Designing an antibody Fv against ribosome hibernation promoting factor

The site on this bacterial protein poses a problem of mixed chemistry: oily and aromatic side chains lie among acids and bases, across helices, loops and strand edges. A binder must cover the nonpolar surface without stranding the charges beside it. All structures and binding effects here come from computer modelling, not measurement.

Target: MKFQVIGKNIKLTDAIKGHLDNKINKIFPNADESTGVRISLCVKKNRHIADVTIKTNGVTLHACDETEDLYTSMDGVLKKIEKHLKKHKARAQDLKIKSGFEIKKMSAD

Starting Fv: VH: QVQLVQSGAEVKKPGSSVKVSCKASGYTFTDHAMHWVRQAPGQGLEWIGWIDTEQDYSEYNEKFKGKATITADESTNTAYMELSSLRSEDTAVYYCARDNDGSGLDYWGQGTLVTVSS VL: DIQMTQSPSTLSASVGDRVTITCRSSQSLRNRFGNNRLEWYQQKPGKAPKLLIYKASNLQSGVPARFSGSGSGTEFTLTISSLQPDDFATYYCFQFLSLTGTFGQGTKVEVK

A model of the two together, with the target as the first chain:
Amino acid sequence: MKFQVIGKNIKLTDAIKGHLDNKINKIFPNADESTGVRISLCVKKNRHIADVTIKTNGVTLHACDETEDLYTSMDGVLKKIEKHLKKHKARAQDLKIKSGFEIKKMSAD
Amino acid sequence: QVQLVQSGAEVKKPGSSVKVSCKASGYTFTDHAMHWVRQAPGQGLEWIGWIDTEQDYSEYNEKFKGKATITADESTNTAYMELSSLRSEDTAVYYCARDNDGSGLDYWGQGTLVTVSS
Amino acid sequence: DIQMTQSPSTLSASVGDRVTITCRSSQSLRNRFGNNRLEWYQQKPGKAPKLLIYKASNLQSGVPARFSGSGSGTEFTLTISSLQPDDFATYYCFQFLSLTGTFGQGTKVEVK
Repeated sequence: MKFQVIGKNIKLTDAIKGHLDNKINKIFPNADESTGVRISLCVKKNRHIADVTIKTNGVTLHACDETEDLYTSMDGVLKKIEKHLKKHKARAQDLKIKSGFEIKKMSAD
Repeated sequence: QVQLVQSGAEVKKPGSSVKVSCKASGYTFTDHAMHWVRQAPGQGLEWIGWIDTEQDYSEYNEKFKGKATITADESTNTAYMELSSLRSEDTAVYYCARDNDGSGLDYWGQGTLVTVSS
Repeated sequence: DIQMTQSPSTLSASVGDRVTITCRSSQSLRNRFGNNRLEWYQQKPGKAPKLLIYKASNLQSGVPARFSGSGSGTEFTLTISSLQPDDFATYYCFQFLSLTGTFGQGTKVEVK
């Protein structure tokens, strides 16, 4: 997994990077080198913006969240990614059932 | 010179609470997370939790969730750890320790003895 | 939770001896950034712990060069190349991989 965190107007501390790494590992416990994760954190006054782009298995997932608290924004954006991933898996499984082919990349729920 | 000075020893009754302070000096308080660690008499070190002092975010050892509350006041450069519902097994020396941004707990307070007895 | 087991629990040694303390974790301590999130601490009776080694092998400023750390993943070693009188103490390993920490149970190094 390629993992990149970029900060704008914020110190990227070990705590912040560790928090993001921990959460990403829970969402993608078996990701390989073909998965790319890019996280952009930006602070503008009291606006804490977290933006995530994930490219995995030919799919690109995007989410953004903004709150008055950085950790809340980081958790919120990753929850959105998790929901997007679940929706993508469900759709991919439905298409495979219609065509009679099995998806081998990720386990069904 | 970095210094962490903790509040003095306390004697408490079971069921009460205690709030230990840790005043930091010699560095920018919000640049470093603060950890809390305890050591019961004759025992090893036990990690309680930590706080991101800039973002006001804390995490706890599962054993201490609902028992310990870690806070920080950047206006006074002071971290706090409060224990509730004290029991005799909470008798220990309590330490605060500065996190060097992932490069270890490089400065420690002198420790605060909390004794819980009837 | 990540379990941390030190060995031995107690070690008797003489000044000049090479001392080796082992720490084993229940899971890999290597994070995505390539760091082994393991630290070594020294503690003398009545005093706060003192940082010796961070990220498994980096010597903390002001710590004598006779101390070294090695290992990766799940097994780590603290070595004192030639034990000095000041080195009789209790040593702890500490992991902080997922921002929740665990100390090993400690290793007491005492005079033979």

Numbering is sequential along each chain. Binder residues are marked VH or VL, and each candidate is compared with the parent, the best design so far.

Candidate 1. VL R32K changes a CDR-L1 arginine that rests on target Met1 and Phe3, salt-bridges Asp21 and hydrogen-bonds to Asn25. The result is a better predicted binder and becomes the parent. Lysine keeps those interactions and adds packing on target Asp21 and Ile24, plus a backbone hydrogen bond to Asp21. Its slimmer tip probably fits this partly oily patch more closely.

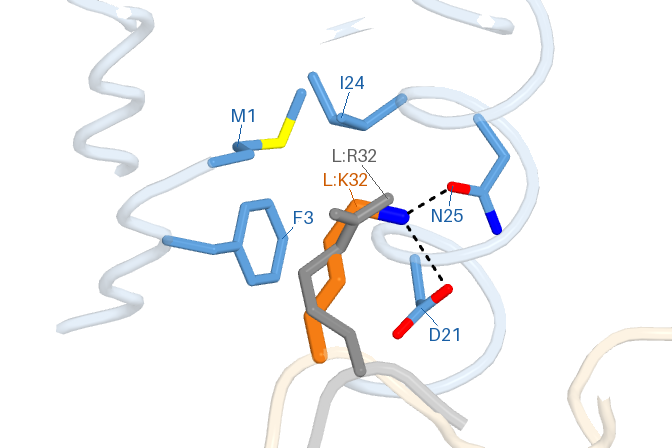
VL R32K beside target Met1, Phe3, Asp21, Ile24 and Asn25, with the old side chain gray, the new one orange and the target blue. These views use one predicted model apiece and draw its polar contacts as dashes; the text counts only contacts that most of the models share.

Candidate 2. VH T30E, D52V and D101N alter a threonine grazing target Lys11, an aspartate hydrogen-bonded to target Tyr71, and another bonded to the backbone of target Asp14. This is a far poorer predicted binder, with no reliable pose. Valine cannot make the Tyr71 bond, one plausible cause.

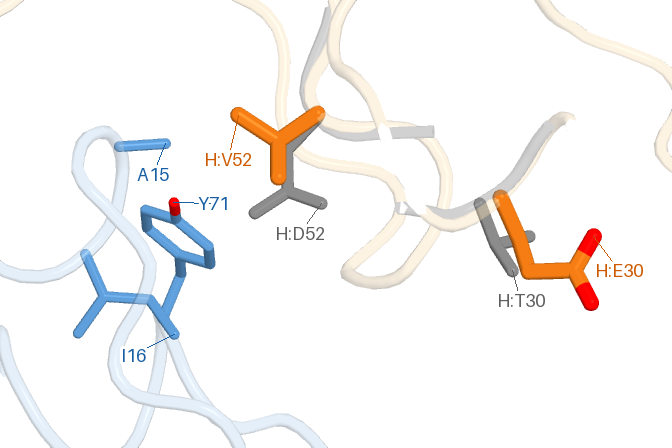
VH D52V and T30E overlaid on the parent's pose, near target Ala15, Ile16 and Tyr71.

Candidate 3. VH T30D, VL N31S and VL L97V replace residues that only brush target Lys11, Asp21 and Gly18, respectively. Together they give a far poorer predicted binder that settles into no trustworthy pose. Such faint contacts do not explain the loss.

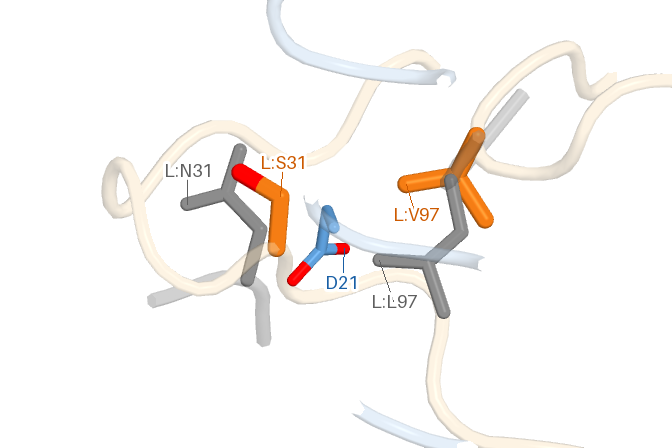
VL N31S and L97V near target Asp21.

Candidate 4. VH E54G and G102Y change residues at the fringes of target Lys11 and Asp14. The candidate is a far poorer predicted binder, and its placement is uncertain. Adding a glycine may loosen CDR-H2, while removing one may strain or crowd CDR-H3.

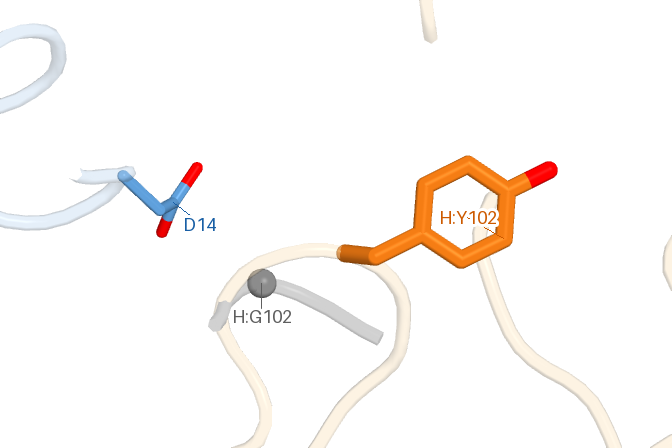
VH G102Y overlaid on the parent's pose, near target Asp14.

Candidate 5. VL N31Y and R37K replace the asparagine skimming target Asp21 and the arginine salt-bridged to target Asp14. A far poorer predicted binder results, without a dependable pose. Lysine preserves the charge, so the bulky tyrosine is the likelier cause.

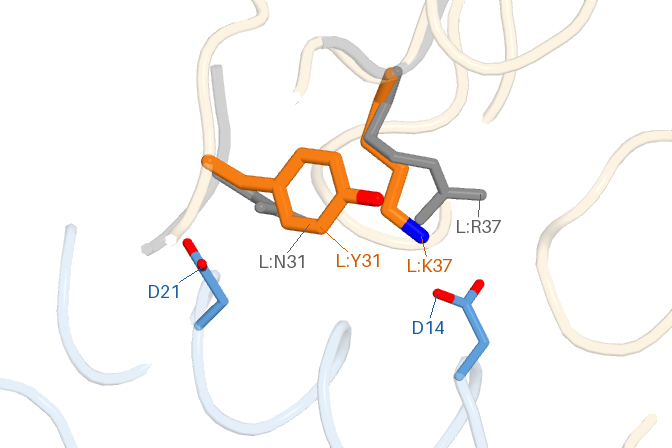
VL N31Y and R37K overlaid on the parent's pose, near target Asp14 and Asp21.

Candidate 6. VH Q55Y changes a glutamine lying against target Leu70 and Tyr71, and VL K32L changes the lysine that covers the Phe3 patch and bonds to target Asp21 and Asn25. The pair makes a better predicted binder, now the parent. Tyrosine offers the same helical residues a broader face. Leucine gives up the salt bridge and side-chain hydrogen bond but keeps the backbone bond and packs on target Met1, Phe3, Asp21, Ile24 and Asn25. Charge appears dispensable there, though either change could account for the gain.

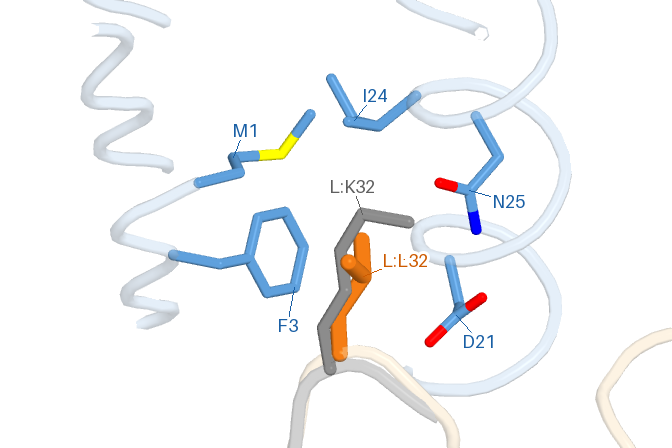
VL K32L among target Met1, Phe3, Asp21, Ile24 and Asn25.

Candidate 7. VL L32F changes that leucine, seated between target Phe3 and the helix bearing Ile24. It yields a poorer predicted binder. Phenylalanine reaches the same residues, but neighbouring VL Phe33 loses its contact with target Val5, suggesting that the larger ring displaces it.

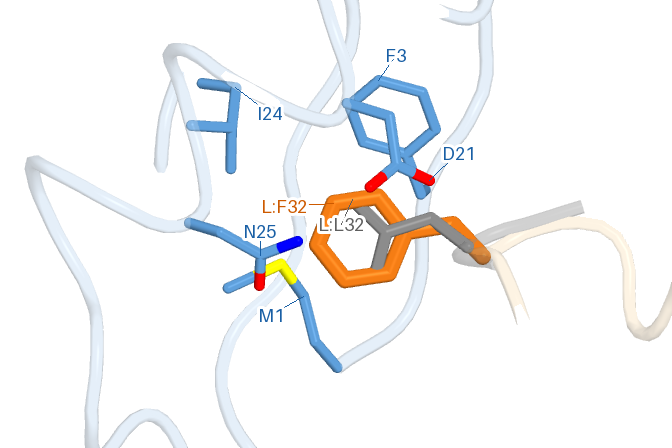
VL L32F among target Met1, Phe3, Asp21, Ile24 and Asn25.

Candidate 8. VH Y55K and Y57Q replace tyrosines that both touch target Tyr71, along with Leu70 and His19 respectively, while VL L32I changes the leucine on the Phe3 patch. The combination is a far poorer predicted binder. VH Lys55 hydrogen-bonds to target His19 but leaves Leu70, VH Gln57 finds no lasting partner, and VL Ile32 misses target Met1 and Asn25. Thinner packing at both ends of the site probably contributes.

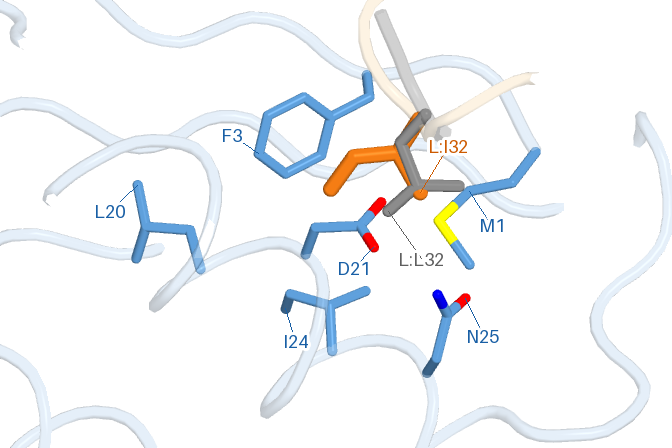
VL L32I near target Met1, Phe3, Asp21, Ile24 and Asn25.

Candidate 9. VL N31L and S98M change the asparagine beside target Asp21 and a CDR-L3 serine resting on target Gly18 and Asn22. Here the model gives a far poorer predicted binder. VL Leu31 packs on Asp21, while VL Met98 retains only Asn22. Covering an acid with hydrocarbon may be costly, and methionine may be too long to sit against the helix.

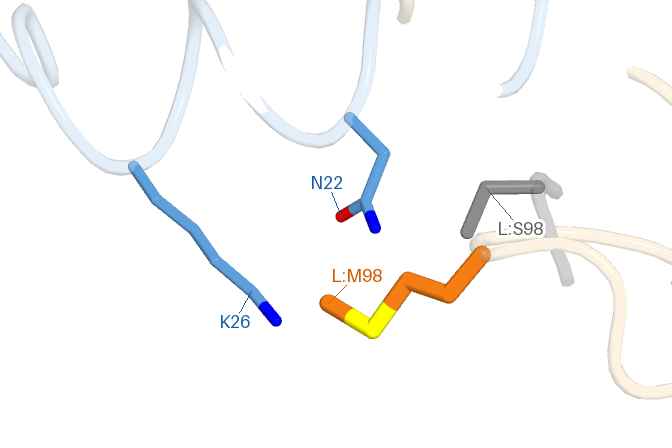
VL S98M near target Asn22 and Lys26, with the parent overlaid on the new pose.

Candidate 10. VL L32Y and F33Y change the adjacent residues that share target Phe3, the second also touching Val5 and Lys17. This candidate is a far poorer predicted binder. VL Tyr32 hydrogen-bonds to target Asn25 but loses Ile24, and VL Tyr33 bonds to the backbone of target Lys17. The new bonds may not repay the crowding and the burial of hydroxyls.

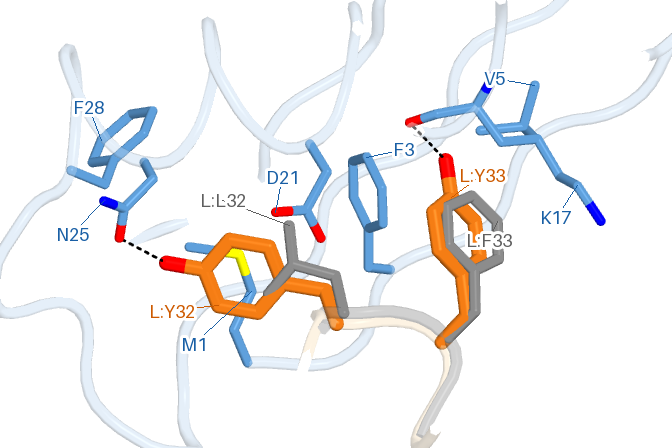
VL L32Y and F33Y near target Phe3, Val5, Lys17, Asp21 and Asn25.

Candidate 11. VL N35E changes a CDR-L1 asparagine with no persistent target contact. It is about as good a predicted binder as the parent, which stays. The glutamate lies near the like charge of target Asp14 and finds no partner, apparently at little cost.

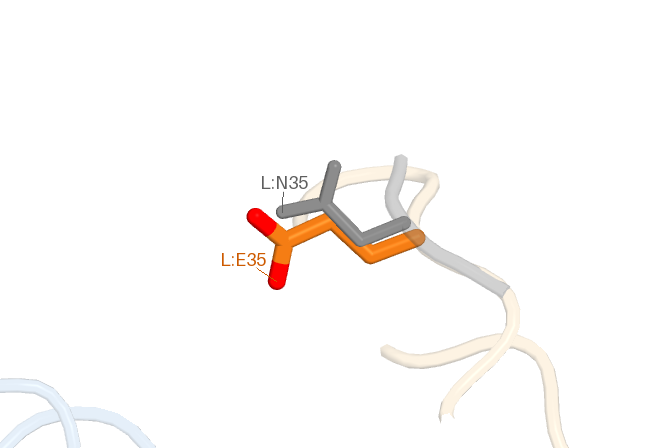
VL N35E, with no target residue close enough to draw.

Candidate 12. VH Y57Q removes the ring on target His19 and Tyr71, VH G102L replaces the glycine near target Asp14, and VL L99D changes a leucine on target His19 and Asn22. The outcome is a far poorer predicted binder with no convincing pose. Stripping nonpolar cover from both sides of His19 is a possible reason.

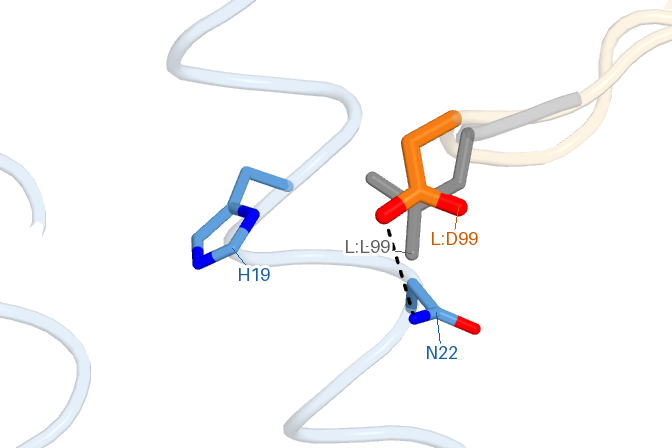
VL L99D near target His19 and Asn22.

Candidate 13. VH Y55F and Y57I change the tyrosines around target Tyr71, and VL N31Y changes the asparagine by target Asp21. These make a far poorer predicted binder that cannot be placed reliably. VL Tyr31, shared with candidate 5, is suspect, but so is losing the VH Tyr57 ring.

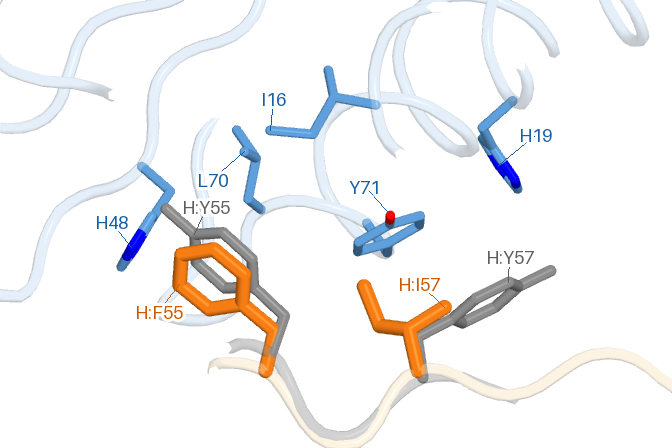
VH Y55F and Y57I overlaid on the parent's pose, near target His19, Leu70 and Tyr71.

Candidate 14. VH D31N alters an aspartate paired with target Lys11, VH G102A the glycine near target Asp14, and VL F33N the ring on target Phe3, Val5 and Lys17. They produce a far poorer predicted binder whose pose is unresolved. Small, polar asparagine is probably ill suited to covering the nonpolar strand residues.

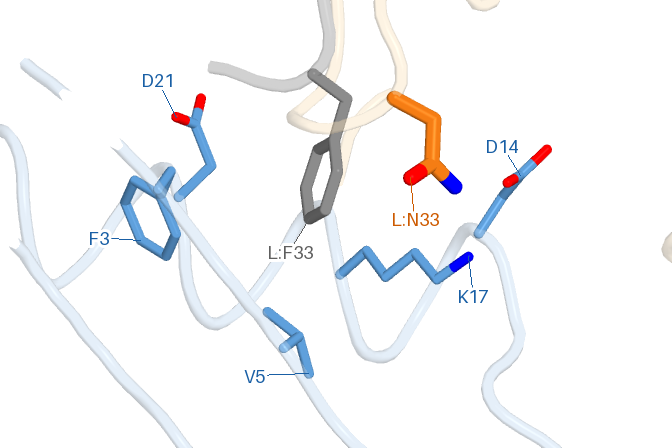
VL F33N near target Phe3, Val5 and Lys17.

Candidate 15. VH W50F, VL N31V and VL S98N change residues that respectively cover target Ala15, graze Asp21, and touch Gly18 and Asn22. The set is a far poorer predicted binder. VH Phe50 still meets Ala15, and VL Asn98 hydrogen-bonds to Asn22 but leaves Gly18. VH Tyr57 also slips off target His19, so the fit along the helix may have shifted.

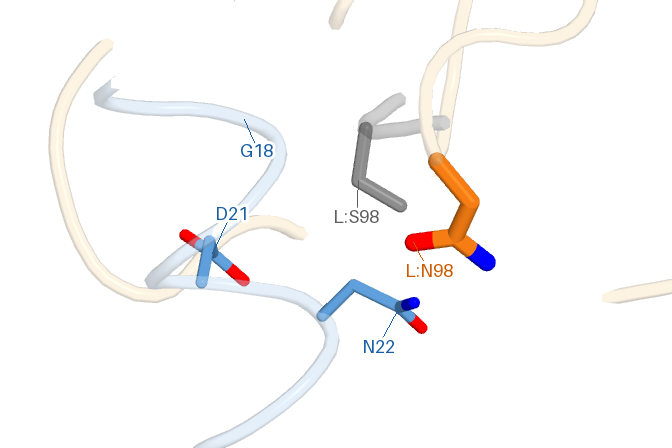
VL S98N near target Gly18, Asp21 and Asn22.

Candidate 16. VH D31W and VL R37Y replace the salt-bridge partners of target Lys11 and Asp14, while VH Y57F changes the ring on target His19 and Tyr71. The design is a far poorer predicted binder, lacking a credible pose. Neutral rings cannot form those ion pairs, which may leave the charges poorly compensated.

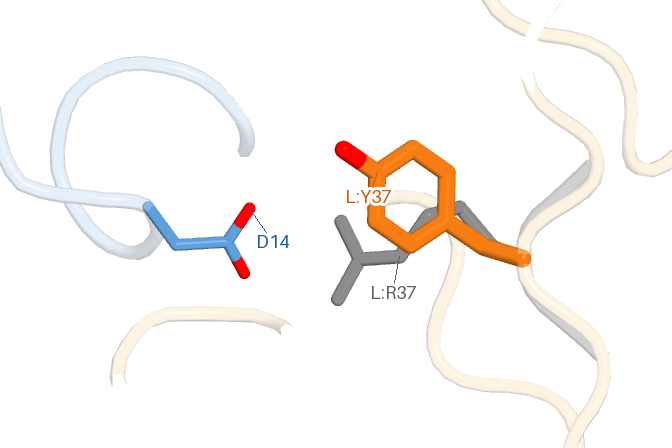
VL R37Y overlaid on the parent's pose, near target Asp14.

Candidate 17. VH A33G and VL N35E change residues with no stable target contact, and VL R37K changes the arginine paired with target Asp14. This is a better predicted binder and replaces the parent. VL Lys37 keeps the Asp14 bridge, and VL Glu35, though near Asp14, now pairs with target Lys17. VH Gly33 makes no lasting contact. Elsewhere, VH Tyr57 and VL Ser98 gain hydrogen bonds to target His19 and Asp21, while VH Asp31 lets go of Lys11. Since N35E alone made no clear difference, the gain seems to need one or both of its companions, perhaps through a small repositioning.

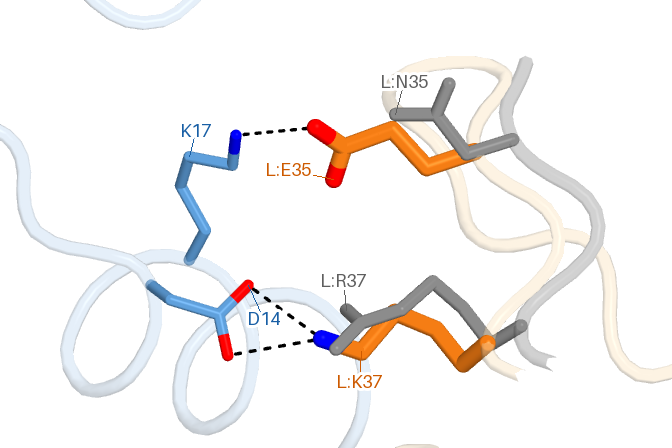
VL N35E and R37K near target Asp14 and Lys17.

Candidate 17 is the best design overall and a far better predicted binder than the start, with a confidently modelled interface. It carries VH A33G and Q55Y, and VL R32L, N35E and R37K.

Final Fv: VH: QVQLVQSGAEVKKPGSSVKVSCKASGYTFTDHGMHWVRQAPGQGLEWIGWIDTEYDYSEYNEKFKGKATITADESTNTAYMELSSLRSEDTAVYYCARDNDGSGLDYWGQGTLVTVSS VL: DIQMTQSPSTLSASVGDRVTITCRSSQSLRNLFGENKLEWYQQKPGKAPKLLIYKASNLQSGVPARFSGSGSGTEFTLTISSLQPDDFATYYCFQFLSLTGTFGQGTKVEVK

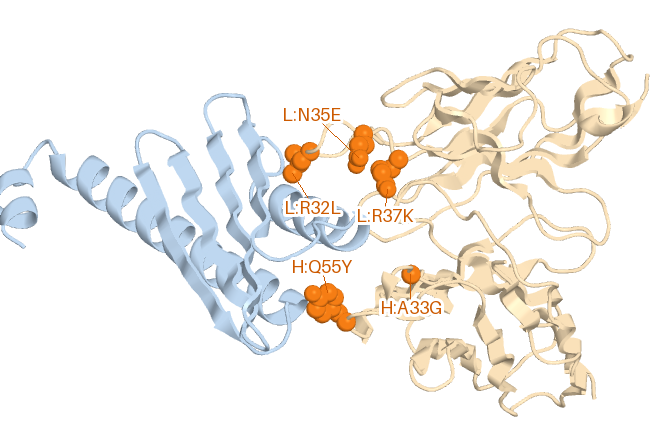
The final complex, with the target pale blue, the binder pale orange and side chains that differ from the start as orange spheres.

The predictions favor nonpolar cover at both ends of this site. Around target Phe3, that means leucine at VL 32 and phenylalanine at VL 33. Around target His19, Leu70 and Tyr71, it means tyrosines at VH 55 and 57, with VH Asp52 bonding to Tyr71. Between these patches, VH Trp50, VL Leu99 and the small VL Ser98 follow the helix. The favored design also matches charges: a base at VL 37 for target Asp14, an acid at VL 35 for target Lys17, and VH Asp101 for target Lys11.

The predictions argue against rings at VL 32, even when they add a hydrogen bond. Replacing VH Tyr57, VH Gly102 or VL Asn31 always accompanied a large predicted loss, although the last two hardly touch the target. None was changed alone, so treat these as cautions rather than isolated effects.